# Substitutions in a nanobody designed against an actinomycete histidine phosphatase family protein

The binder covers a helix near the C-terminus of its target, a histidine phosphatase family protein from Actinomycetota, together with a neighboring patch of helix, loop and strand. This surface mixes small and aliphatic side chains with charged ones. All structures here are computed rather than measured, so every effect on binding is a prediction.

Target sequence: MVRHGEVYNPEKILYGRAPGFRLSDRGTRMAEAAGEYLSKLSAERPITHMVSSPLERAAQTAAAISQRLDLQFTTDERLLESQNIFAGRKLRRRDLFANAHRLYNPFRPSWDEAYASVAARMAEAVRSARQAAAGAAAVLVSHQLPIWIVRRHLSGLRLWHSPSRRQCALGSVTSFTFGSDEDSDGILTAIDYHVPAPDLVAAALVEDRAAGVMSARAKPVAR

Starting nanobody (VHH, 117 residues): QVQLQESGGGLVQPGGSLRLSCAASGSINENTVLGWYRQAPGKQRELVAAILTERAIKYADSVKGRFTISRDNAKNTVYLQMNSLKPEDTAVYYCTALSIVTEPEYWGQGTQVTVSS

A model of the two together, with the target as the first chain:
Amino acid sequence: MVRHGEVYNPEKILYGRAPGFRLSDRGTRMAEAAGEYLSKLSAERPITHMVSSPLERAAQTAAAISQRLDLQFTTDERLLESQNIFAGRKLRRRDLFANAHRLYNPFRPSWDEAYASVAARMAEAVRSARQAAAGAAAVLVSHQLPIWIVRRHLSGLRLWHSPSRRQCALGSVTSFTFGSDEDSDGILTAIDYHVPAPDLVAAALVEDRAAGVMSARAKPVAR
Amino acid sequence: QVQLQESGGGLVQPGGSLRLSCAASGSINENTVLGWYRQAPGKQRELVAAILTERAIKYADSVKGRFTISRDNAKNTVYLQMNSLKPEDTAVYYCTALSIVTEPEYWGQGTQVTVSS
């Protein structure tokens, strides 16, 4: 699974599922680096199927990989980003204050239920892509939170977690390896994580932090 | 978790040089960006320099050509060599550590640099 590259977002808007958030030039280079990495992996296990979230930033990431692999992709709505009540707004201190009652949740089970929905749809997308690959490998392009949640789900871990602990950098590749045909149920045997363009990710992160030093560290939207 | 301790600050004349050091303790690795921020009195905190690798270095435009960031992975230490110092470089300098994979950001206590004629 591939997380989309850096988004062009000069106004620092929480984009969630909002349309119109395209890759930056650096985000395109992250996607190309992911495609190069996946081309090397394809030498050991052919990549024969490719599917993307329909959101533009994911589709642009998939397009760069598709060109490198010479492999067409389709879209799958199960790969969409999770919803956020601040999506499409510039995050301001006043907006956080005005919506504090919506952030209040006296019951932890509601967070678990939302993550359970993400886990269910992502797990179905993984199963479908694996079936379509027919014993070869598939590439799925998605977003930070869905990728991290399905990784936790497939690992048998609790879905609740600190967002600051997510291992899912921009343009990163999370690889799930499933068992042989004798295990036919597709038992997960390994998880690997790779950052194809660590220098580009570092540059994007440093620039984002430099711009955000004057503001609160808000991480309500998976990237 | 990461703990950061700065050293090397002080008073220097314009045109002089200082070398800041920051010793990191705890888990830093190849995916950890080390850097320096500064804050002058009455001004906002700004990036000075950041390093992941020798091929992944960023400087603020105001310090390019005068400041050099480096890291010694054997000592878990980041350095800022500051040459041709100007009065506008007067600030508290903070060491930072930031993972490209996760989001925990660590800050040192800061060290004062004063450039005065």
């Amino acid at each position: 699974m591939v997380r989309h590259g850096e988004v062009y977002n000069p106004e620092k808007i929480l984009y969630g599922r909002a349309p119109g958030f395209r890759l930056s030039d650096r985000g395109t280079r992250m996607a190309e680096a992911a495609g190069e990495y996946l081309s090397k992996l394809s030498a050991e296990r052919p990549i024969t199927h490719m599917v993307s979230s329909p959101l533009e930033r994911a589709a642009q990431t998939a397009a760069a990989i598709s060109q490198r692999l010479d492999l067409q992709f389709t879209t799958d709505e199960r790969l969409l980003e999770s919803q956020n009540i601040f999506a499409g707004r510039k995050l301001r201190r006043r907006d956080l204050f005005a919506n504090a009652h919506r952030l209040y949740n006296p019951f932890r089970p509601s967070w678990d239920e939302a993550y359970a929905s993400v886990a269910a749809r992502m797990a179905e997308a993984v199963r479908s892509a694996r079936q379509a690959a027919a014993g070869a490998a598939a590439v799925l392009v998605s977003h930070q939170l869905p990728i991290w949640i399905v990784r936790r789900h497939l690992s048998g871990l609790r879905l609740w977690h600190s967002p600051s602990r997510r291992q899912c950098a921009l343009g990163s590749v999370t690889s799930f390896t499933f068992g042989s045909d004798e295990d036919s149920d597709g038992i997960l045997t390994a998880i690997d994580y790779h950052v194809p363009a660590p220098d580009l990710v570092a540059a994007a992160l440093v620039e984002d932090r430099a711009a955000g030093v004057m503001s609160a560290r808000a991480k309500p939207v998976a990237r | 978790q990461v703990q950061l301790q700065e050293s090397g600050g002080g008073l220097v004349q314009p045109g002089g040089s200082l070398r800041l050091s920051c010793a990191a303790s705890g888990s830093i690795n190849e995916n950890t960006v080390l850097g320096w921020y500064r804050q002058a009195p009455g001004k906002q905190r700004e990036l000075v320099a950041a390093i992941l690798t020798e091929r992944a270095i960023k400087y603020a435009d105001s310090v390019k050509g005068r400041f050099t960031i480096s890291r010694d992975n054997a000592k878990n230490t980041v350095y800022l060599q500051m040459n041709s110092l100007k009065p506008e470089d007067t600030a508290v300098y903070y060491c930072t550590a930031l993972s490209i994979v996760t989001e925990p950001e660590y800050w040192g206590q800061g060290t004062q640099v004063t450039v005065s004629s």

Residues are numbered sequentially along each chain, not by an antibody scheme. Each mutant is compared with the parent sequence, meaning the best design up to that point.

## 1. T102V

The binder is altered by T102V, and its predicted grip on the target loosens. In the parent sequence, T102 of CDR3 rests against target R165, whereas the mutant cannot be placed reliably on the target. Valine has nearly the shape of threonine but lacks its hydroxyl, which suggests that polarity matters here.

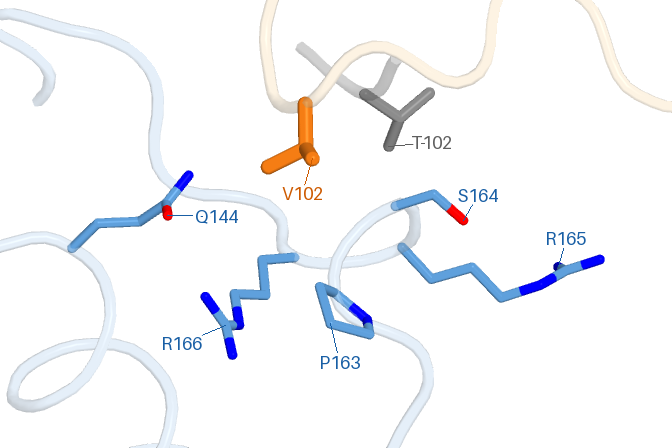
T102V beside target S164, R165 and R166, with the old side chain in gray, the new one in orange and target residues in blue. Here and below, any dashes link polar atoms that lie close in one sampled model; the text goes by what most predictions agree on, which may be fewer bonds.

## 2. R55Y

Introduced into the parent sequence, R55Y produces essentially no change in predicted binding. R55 of CDR2 only grazes target D199, and the tyrosine finds no lasting partner, so the position appears peripheral. Elsewhere, binder Y37 gains contact with target V206 and R209, while binder V101 loses target Q167. The substitution is not kept.

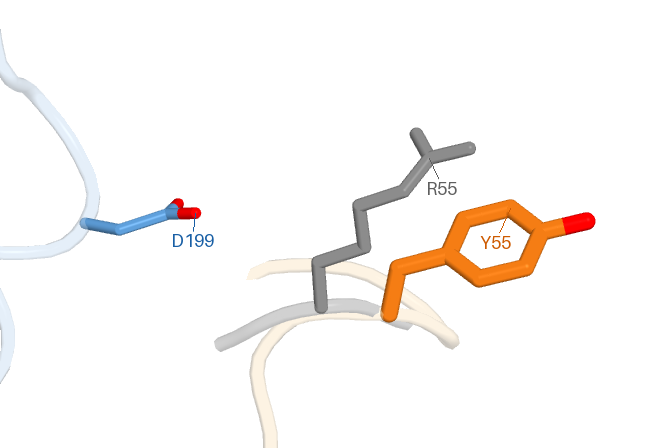
R55Y near target D199.

## 3. V33P

The V33P mutant is expected to bind less avidly than the parent sequence. V33 of CDR1 lies against target A202 on the C-terminal helix, and with proline the binding arrangement becomes uncertain. Proline removes a backbone NH and restricts the chain, which may distort this part of the binder.

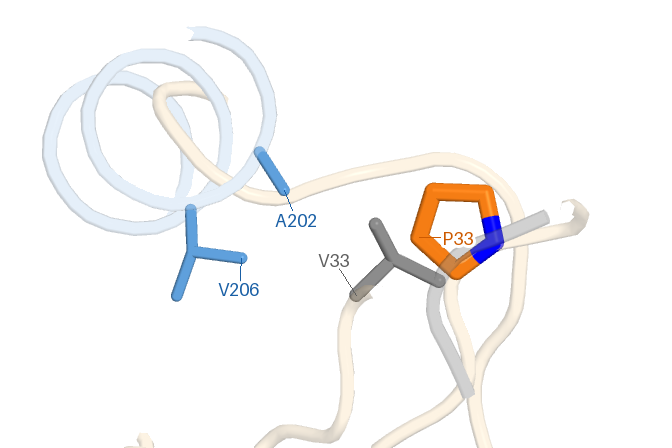
V33P laid onto the parent's pose, with target A202 and V206.

## 4. T102L

If T102L is applied to the binder, predicted binding goes down. The threonine that touches target R165 gives way to a larger, nonpolar side chain, and no dependable model of the complex emerges. Valine and leucine differ in size but fare alike, pointing again to the missing hydroxyl.

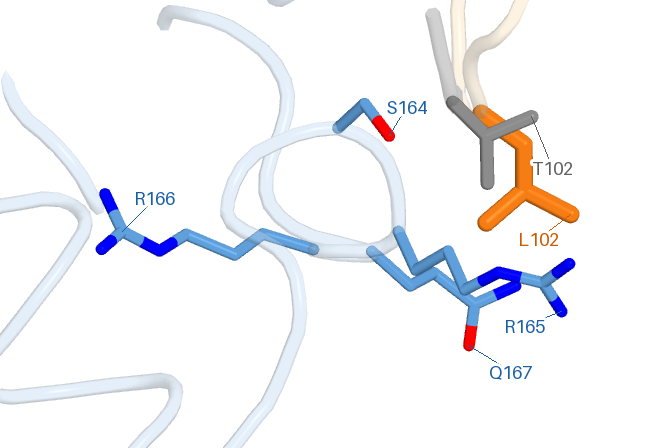
T102L beside target S164, R165, R166 and Q167.

## 5. E103V

With E103V, the binder's modeled hold on the target weakens. E103 of CDR3 forms a salt bridge with target R209 in the parent sequence. Valine cannot pair with arginine in this way, and the mutant's position on the target is poorly defined. Loss of the negative charge is a plausible cause.

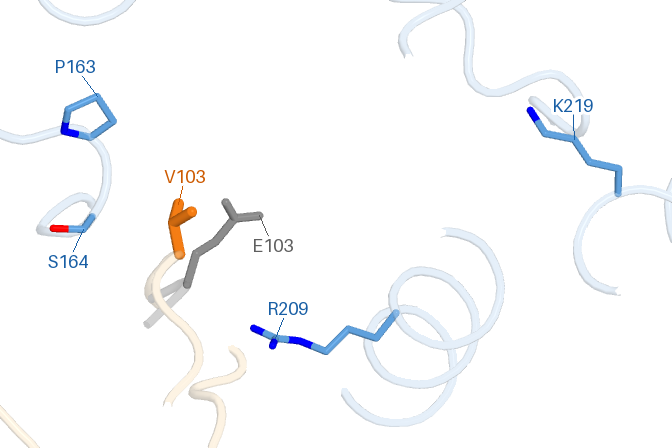
E103V with target P163, S164, R209 and K219.

## 6. L52I

L52I produces a predicted loss in binding. L52 of CDR2 sits against target P198 and A202, but the isoleucine mutant yields no trustworthy bound structure. Both side chains have the same size and similar hydrophobicity, so the branch closer to the backbone may be what fits poorly.

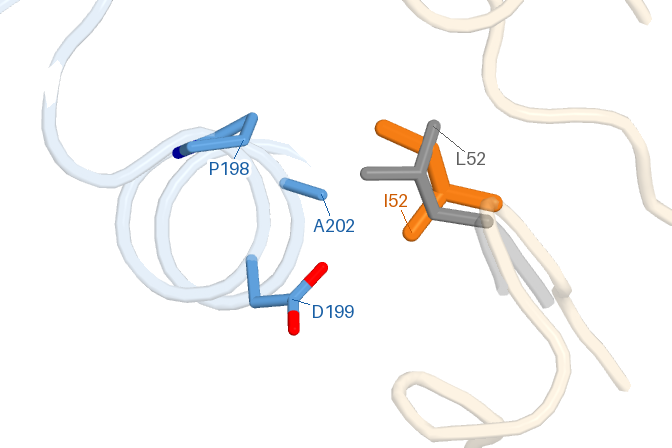
L52I beside target P198, D199 and A202.

## 7. E105D

The E105D mutant should, by prediction, bind more avidly than the parent sequence. E105 of CDR3 merely brushes target R209, whereas D105 lies against it and forms a salt bridge. The shorter side chain may fit this arginine better, though the contributions of fit and charge are not separated.

Binder Y37 also gains contact with target V206 and R209, as it does in R55Y without benefit. Binder I100 loses target L205, and binder V101 loses target Q167. E105D is carried forward.

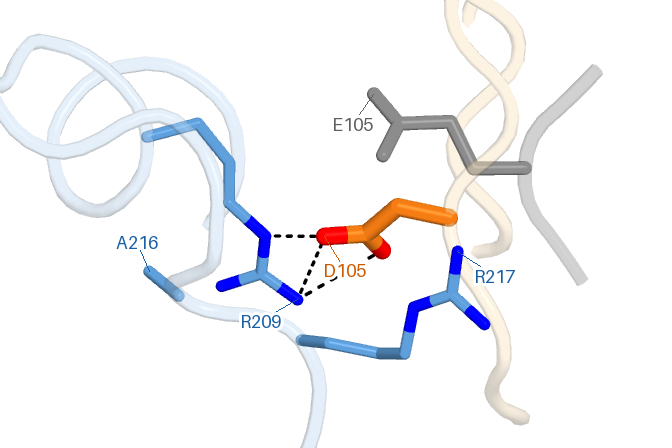
E105D with target R209, A216 and R217.

## 8. A56W

If A56W is applied, computed binding goes up. A56 of CDR2 touches only target D199. W56 extends along the helix over D199, A202, A203 and V206, and hydrogen-bonds to the backbone of D199. The small alanines probably leave room for the indole ring to lie flat and bury nonpolar surface.

Binder L52 loses target P198 and A202, and binder K58 no longer rests on target E207. In CDR3, E103 gains a hydrogen bond to target Q144 and P104 meets target S164. A56W joins the parent sequence.

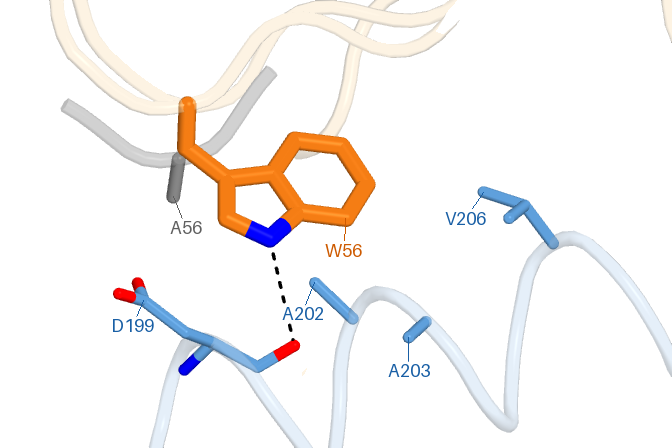
A56W with target D199, A202, A203 and V206.

## 9. D105R

The binder is altered by D105R, and its predicted grip loosens sharply. The packing and salt bridge between D105 and target R209 give way to a hydrogen bond from R105 to the backbone of target L205. The binder shifts, and its Y37 and L98 also lose R209. A long, positively charged side chain is likely repelled by the target arginine.

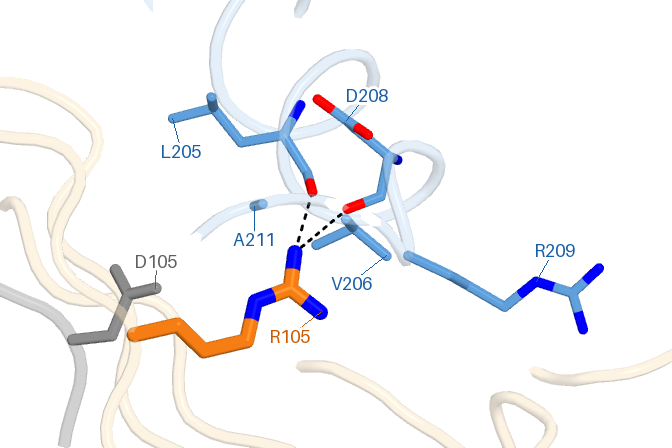
D105R with target L205, V206, D208 and R209.

## 10. V101S

Introduced into the parent sequence, V101S produces no net change in modeled binding. V101 of CDR3 leans on target Y193, while the smaller serine only skims R166, Q167, C168 and Y193. Binder E103 also loses target Q144 and S164. The valine's nonpolar contact seems to contribute little, but serine offers no advantage and is not adopted.

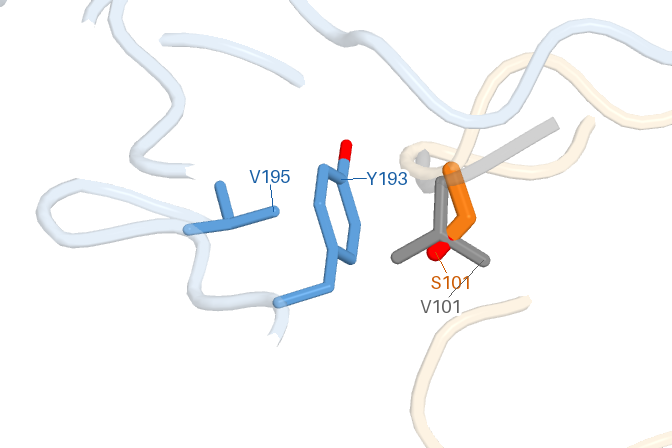
V101S near target Y193 and V195.

## 11. L98P

The L98P mutant is predicted to bind far less avidly than the parent sequence. L98 of CDR3 covers target L205, V206 and R209, and its replacement leaves no credible bound model. Proline probably both gives up this hydrophobic contact and strains the backbone at the start of the loop.

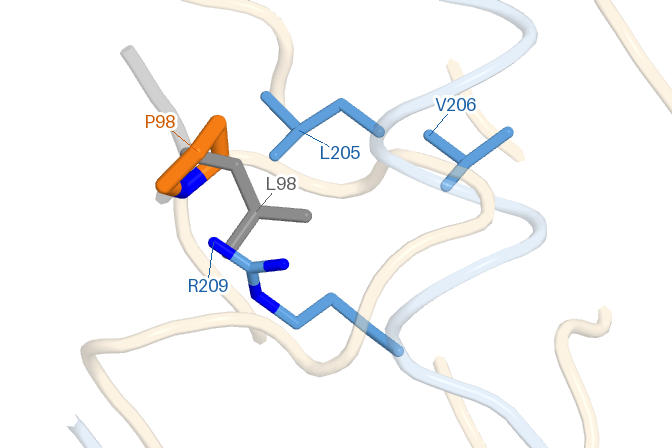
L98P laid onto the parent's pose, with target L205, V206 and R209.

## 12. I100W

If I100W is applied, expected binding falls steeply. I100 of CDR3 nestles against target P198, V201 and A202, and tryptophan keeps these partners while adding A169. Binder T102 gains target Q167, but E103 loses target Q144 and S164, and P104 loses S164 as well. The bulky ring may displace the rest of the loop, at a cost that its extra contact does not repay.

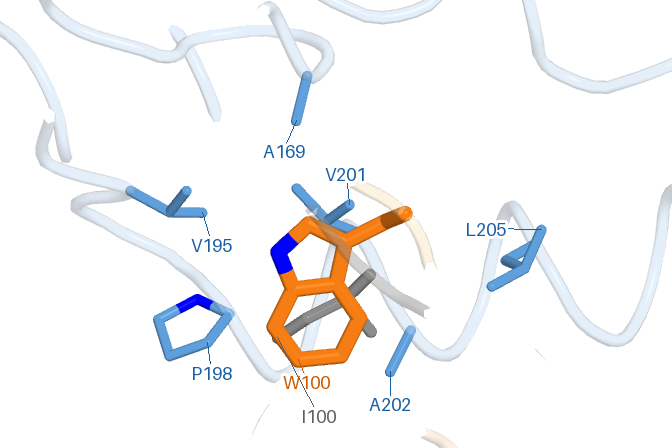
I100W with target A169, P198, V201, A202 and L205.

## 13. P104H

With P104H, the binder's predicted grip tightens. Both proline and histidine touch target S164, so the main differences lie elsewhere. The binder shifts, and its V101 now meets target Q167 and forms backbone-to-backbone hydrogen bonds with C168 and A169. Binder Y37 and L98 give up some contact with the C-terminal helix.

Removing proline may free CDR3 to align with the target loop, although a specific role for histidine is not excluded. P104H is carried forward.

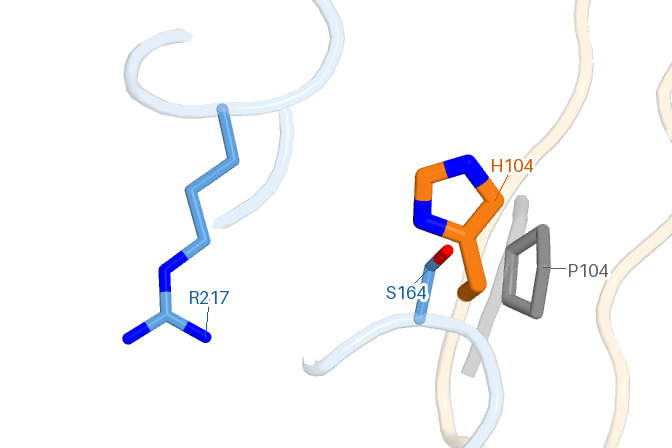
P104H with target S164 and R217.

## 14. V101D

V101D produces a gain in predicted binding. Like valine, D101 touches target Q167 and Y193 and pairs through its backbone with C168 and A169. It adds a hydrogen bond to Y193, whose hydroxyl is a natural partner for a carboxylate. This bond may contribute, but it does not establish that the position requires an acid. V101D enters the parent sequence.

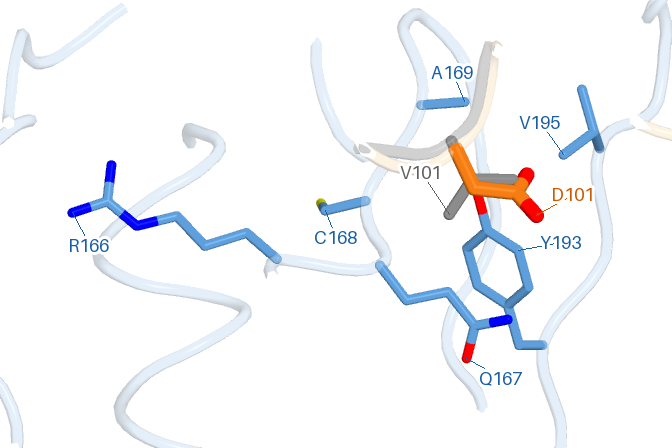
V101D with target Q167, C168, A169 and Y193.

## 15. D105I

The D105I mutant is expected to bind about as well as the parent sequence. Isoleucine loses the salt bridge with target R209 but still lies against that residue. The ion pair therefore seems dispensable in this background. Taken with the glutamate and arginine results, this suggests a preference for a compact side chain without positive charge. D105 stays.

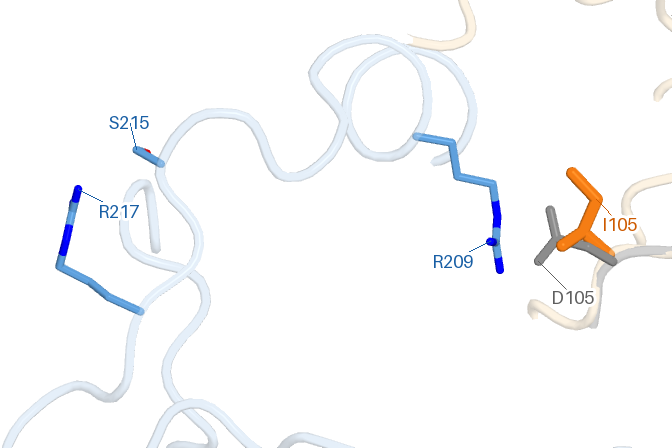
D105I with target R209, S215 and R217.

## 16. D101L

If D101L is applied, computed binding stays roughly flat. L101 touches target Y193 and hydrogen-bonds to it through the backbone, but loses Q167 and the pairing with C168 and A169. Binder Y37 gains target V206, R209 and A210, while binder L52, I100 and T102 lose target P198, L205 and S164, respectively.

These changes may offset one another, and the contacts do not fully explain why leucine matches aspartate when valine falls short. D101 is retained.

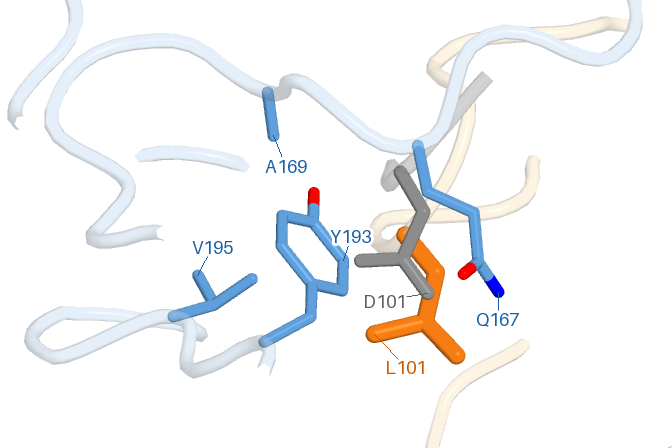
D101L with target Q167, A169, Y193 and V195.

## 17. S99G

The binder is altered by S99G, and its modeled hold weakens greatly. Serine and glycine alike make only glancing contact with target L205, so direct contact does not explain the result. Binder L52, I100 and D101 lose target P198, L205 and Q167, respectively, although binder Y37 gains V206 and R209. Glycine may make CDR3 too flexible to hold its neighbors in place.

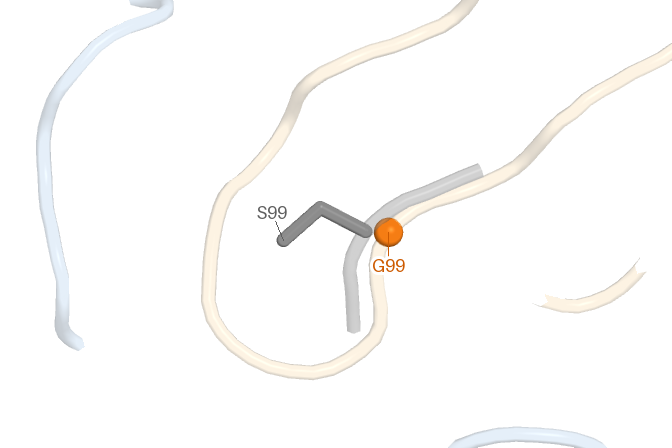
S99G, with no target residue close enough to be drawn.

## 18. T102S

Introduced into the parent sequence, T102S leaves predicted binding essentially unchanged. T102 rests on target S164, R165 and R166. Serine loses R165, keeps the others and hydrogen-bonds to the backbone of S164. Set beside the valine and leucine mutants, made in an earlier background, this suggests that the hydroxyl matters more than the methyl group. T102 remains.

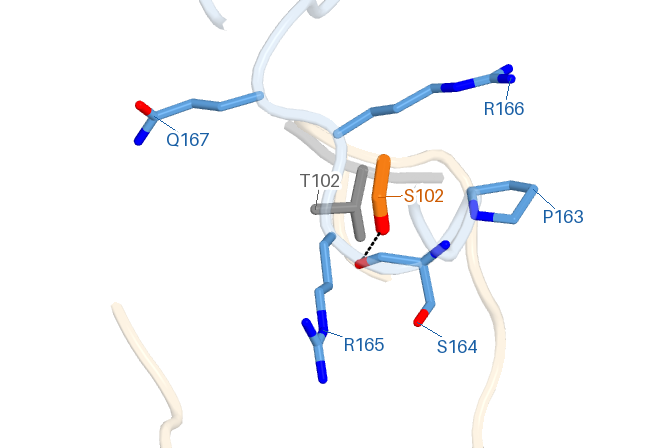
T102S with target S164, R165 and R166.

## The resulting design

The best design is the parent sequence established by mutant 14, carrying A56W, V101D, P104H and E105D. It is predicted to bind far better than the starting nanobody, and its interface is modeled with confidence.

Final sequence: QVQLQESGGGLVQPGGSLRLSCAASGSINENTVLGWYRQAPGKQRELVAAILTERWIKYADSVKGRFTISRDNAKNTVYLQMNSLKPEDTAVYYCTALSIDTEHDYWGQGTQVTVSS

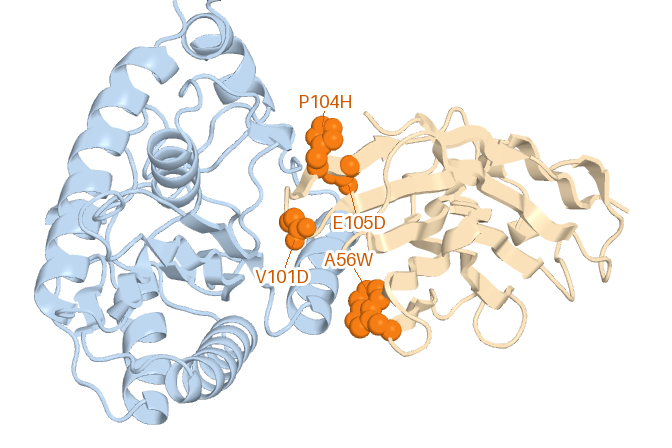
The whole final complex, with the target in pale blue, the binder in pale orange and the side chains that differ from the start as orange spheres.

## What the predictions favor

On the target helix from P198 to R209, the predictions favor nonpolar side chains matched to the available space. Binder V33, A50, L52, L98 and I100 cover this face, and tryptophan at 56 suits the shallow surface around target A202 and A203. The same ring is strongly disfavored at 100, and even isoleucine is a poor replacement for L52.

Along target S164 to A169, the models favor a small hydroxyl-bearing residue at binder position 102 and histidine over proline at 104, which accompanies backbone pairing with the target loop. Position 101, facing target Y193, is more permissive, with aspartate and leucine performing comparably.

Near the target's arginines, glutamate is preferred to valine at binder position 103, where in the final model it forms a salt bridge with target R3 and a backbone hydrogen bond to R209. Position 105 accepts aspartate or isoleucine against R209.

The predictions argue against arginine at binder position 105, aliphatic side chains at 102, proline at 33 or 98, and glycine at 99, a position that appears to support the interface while scarcely touching the target.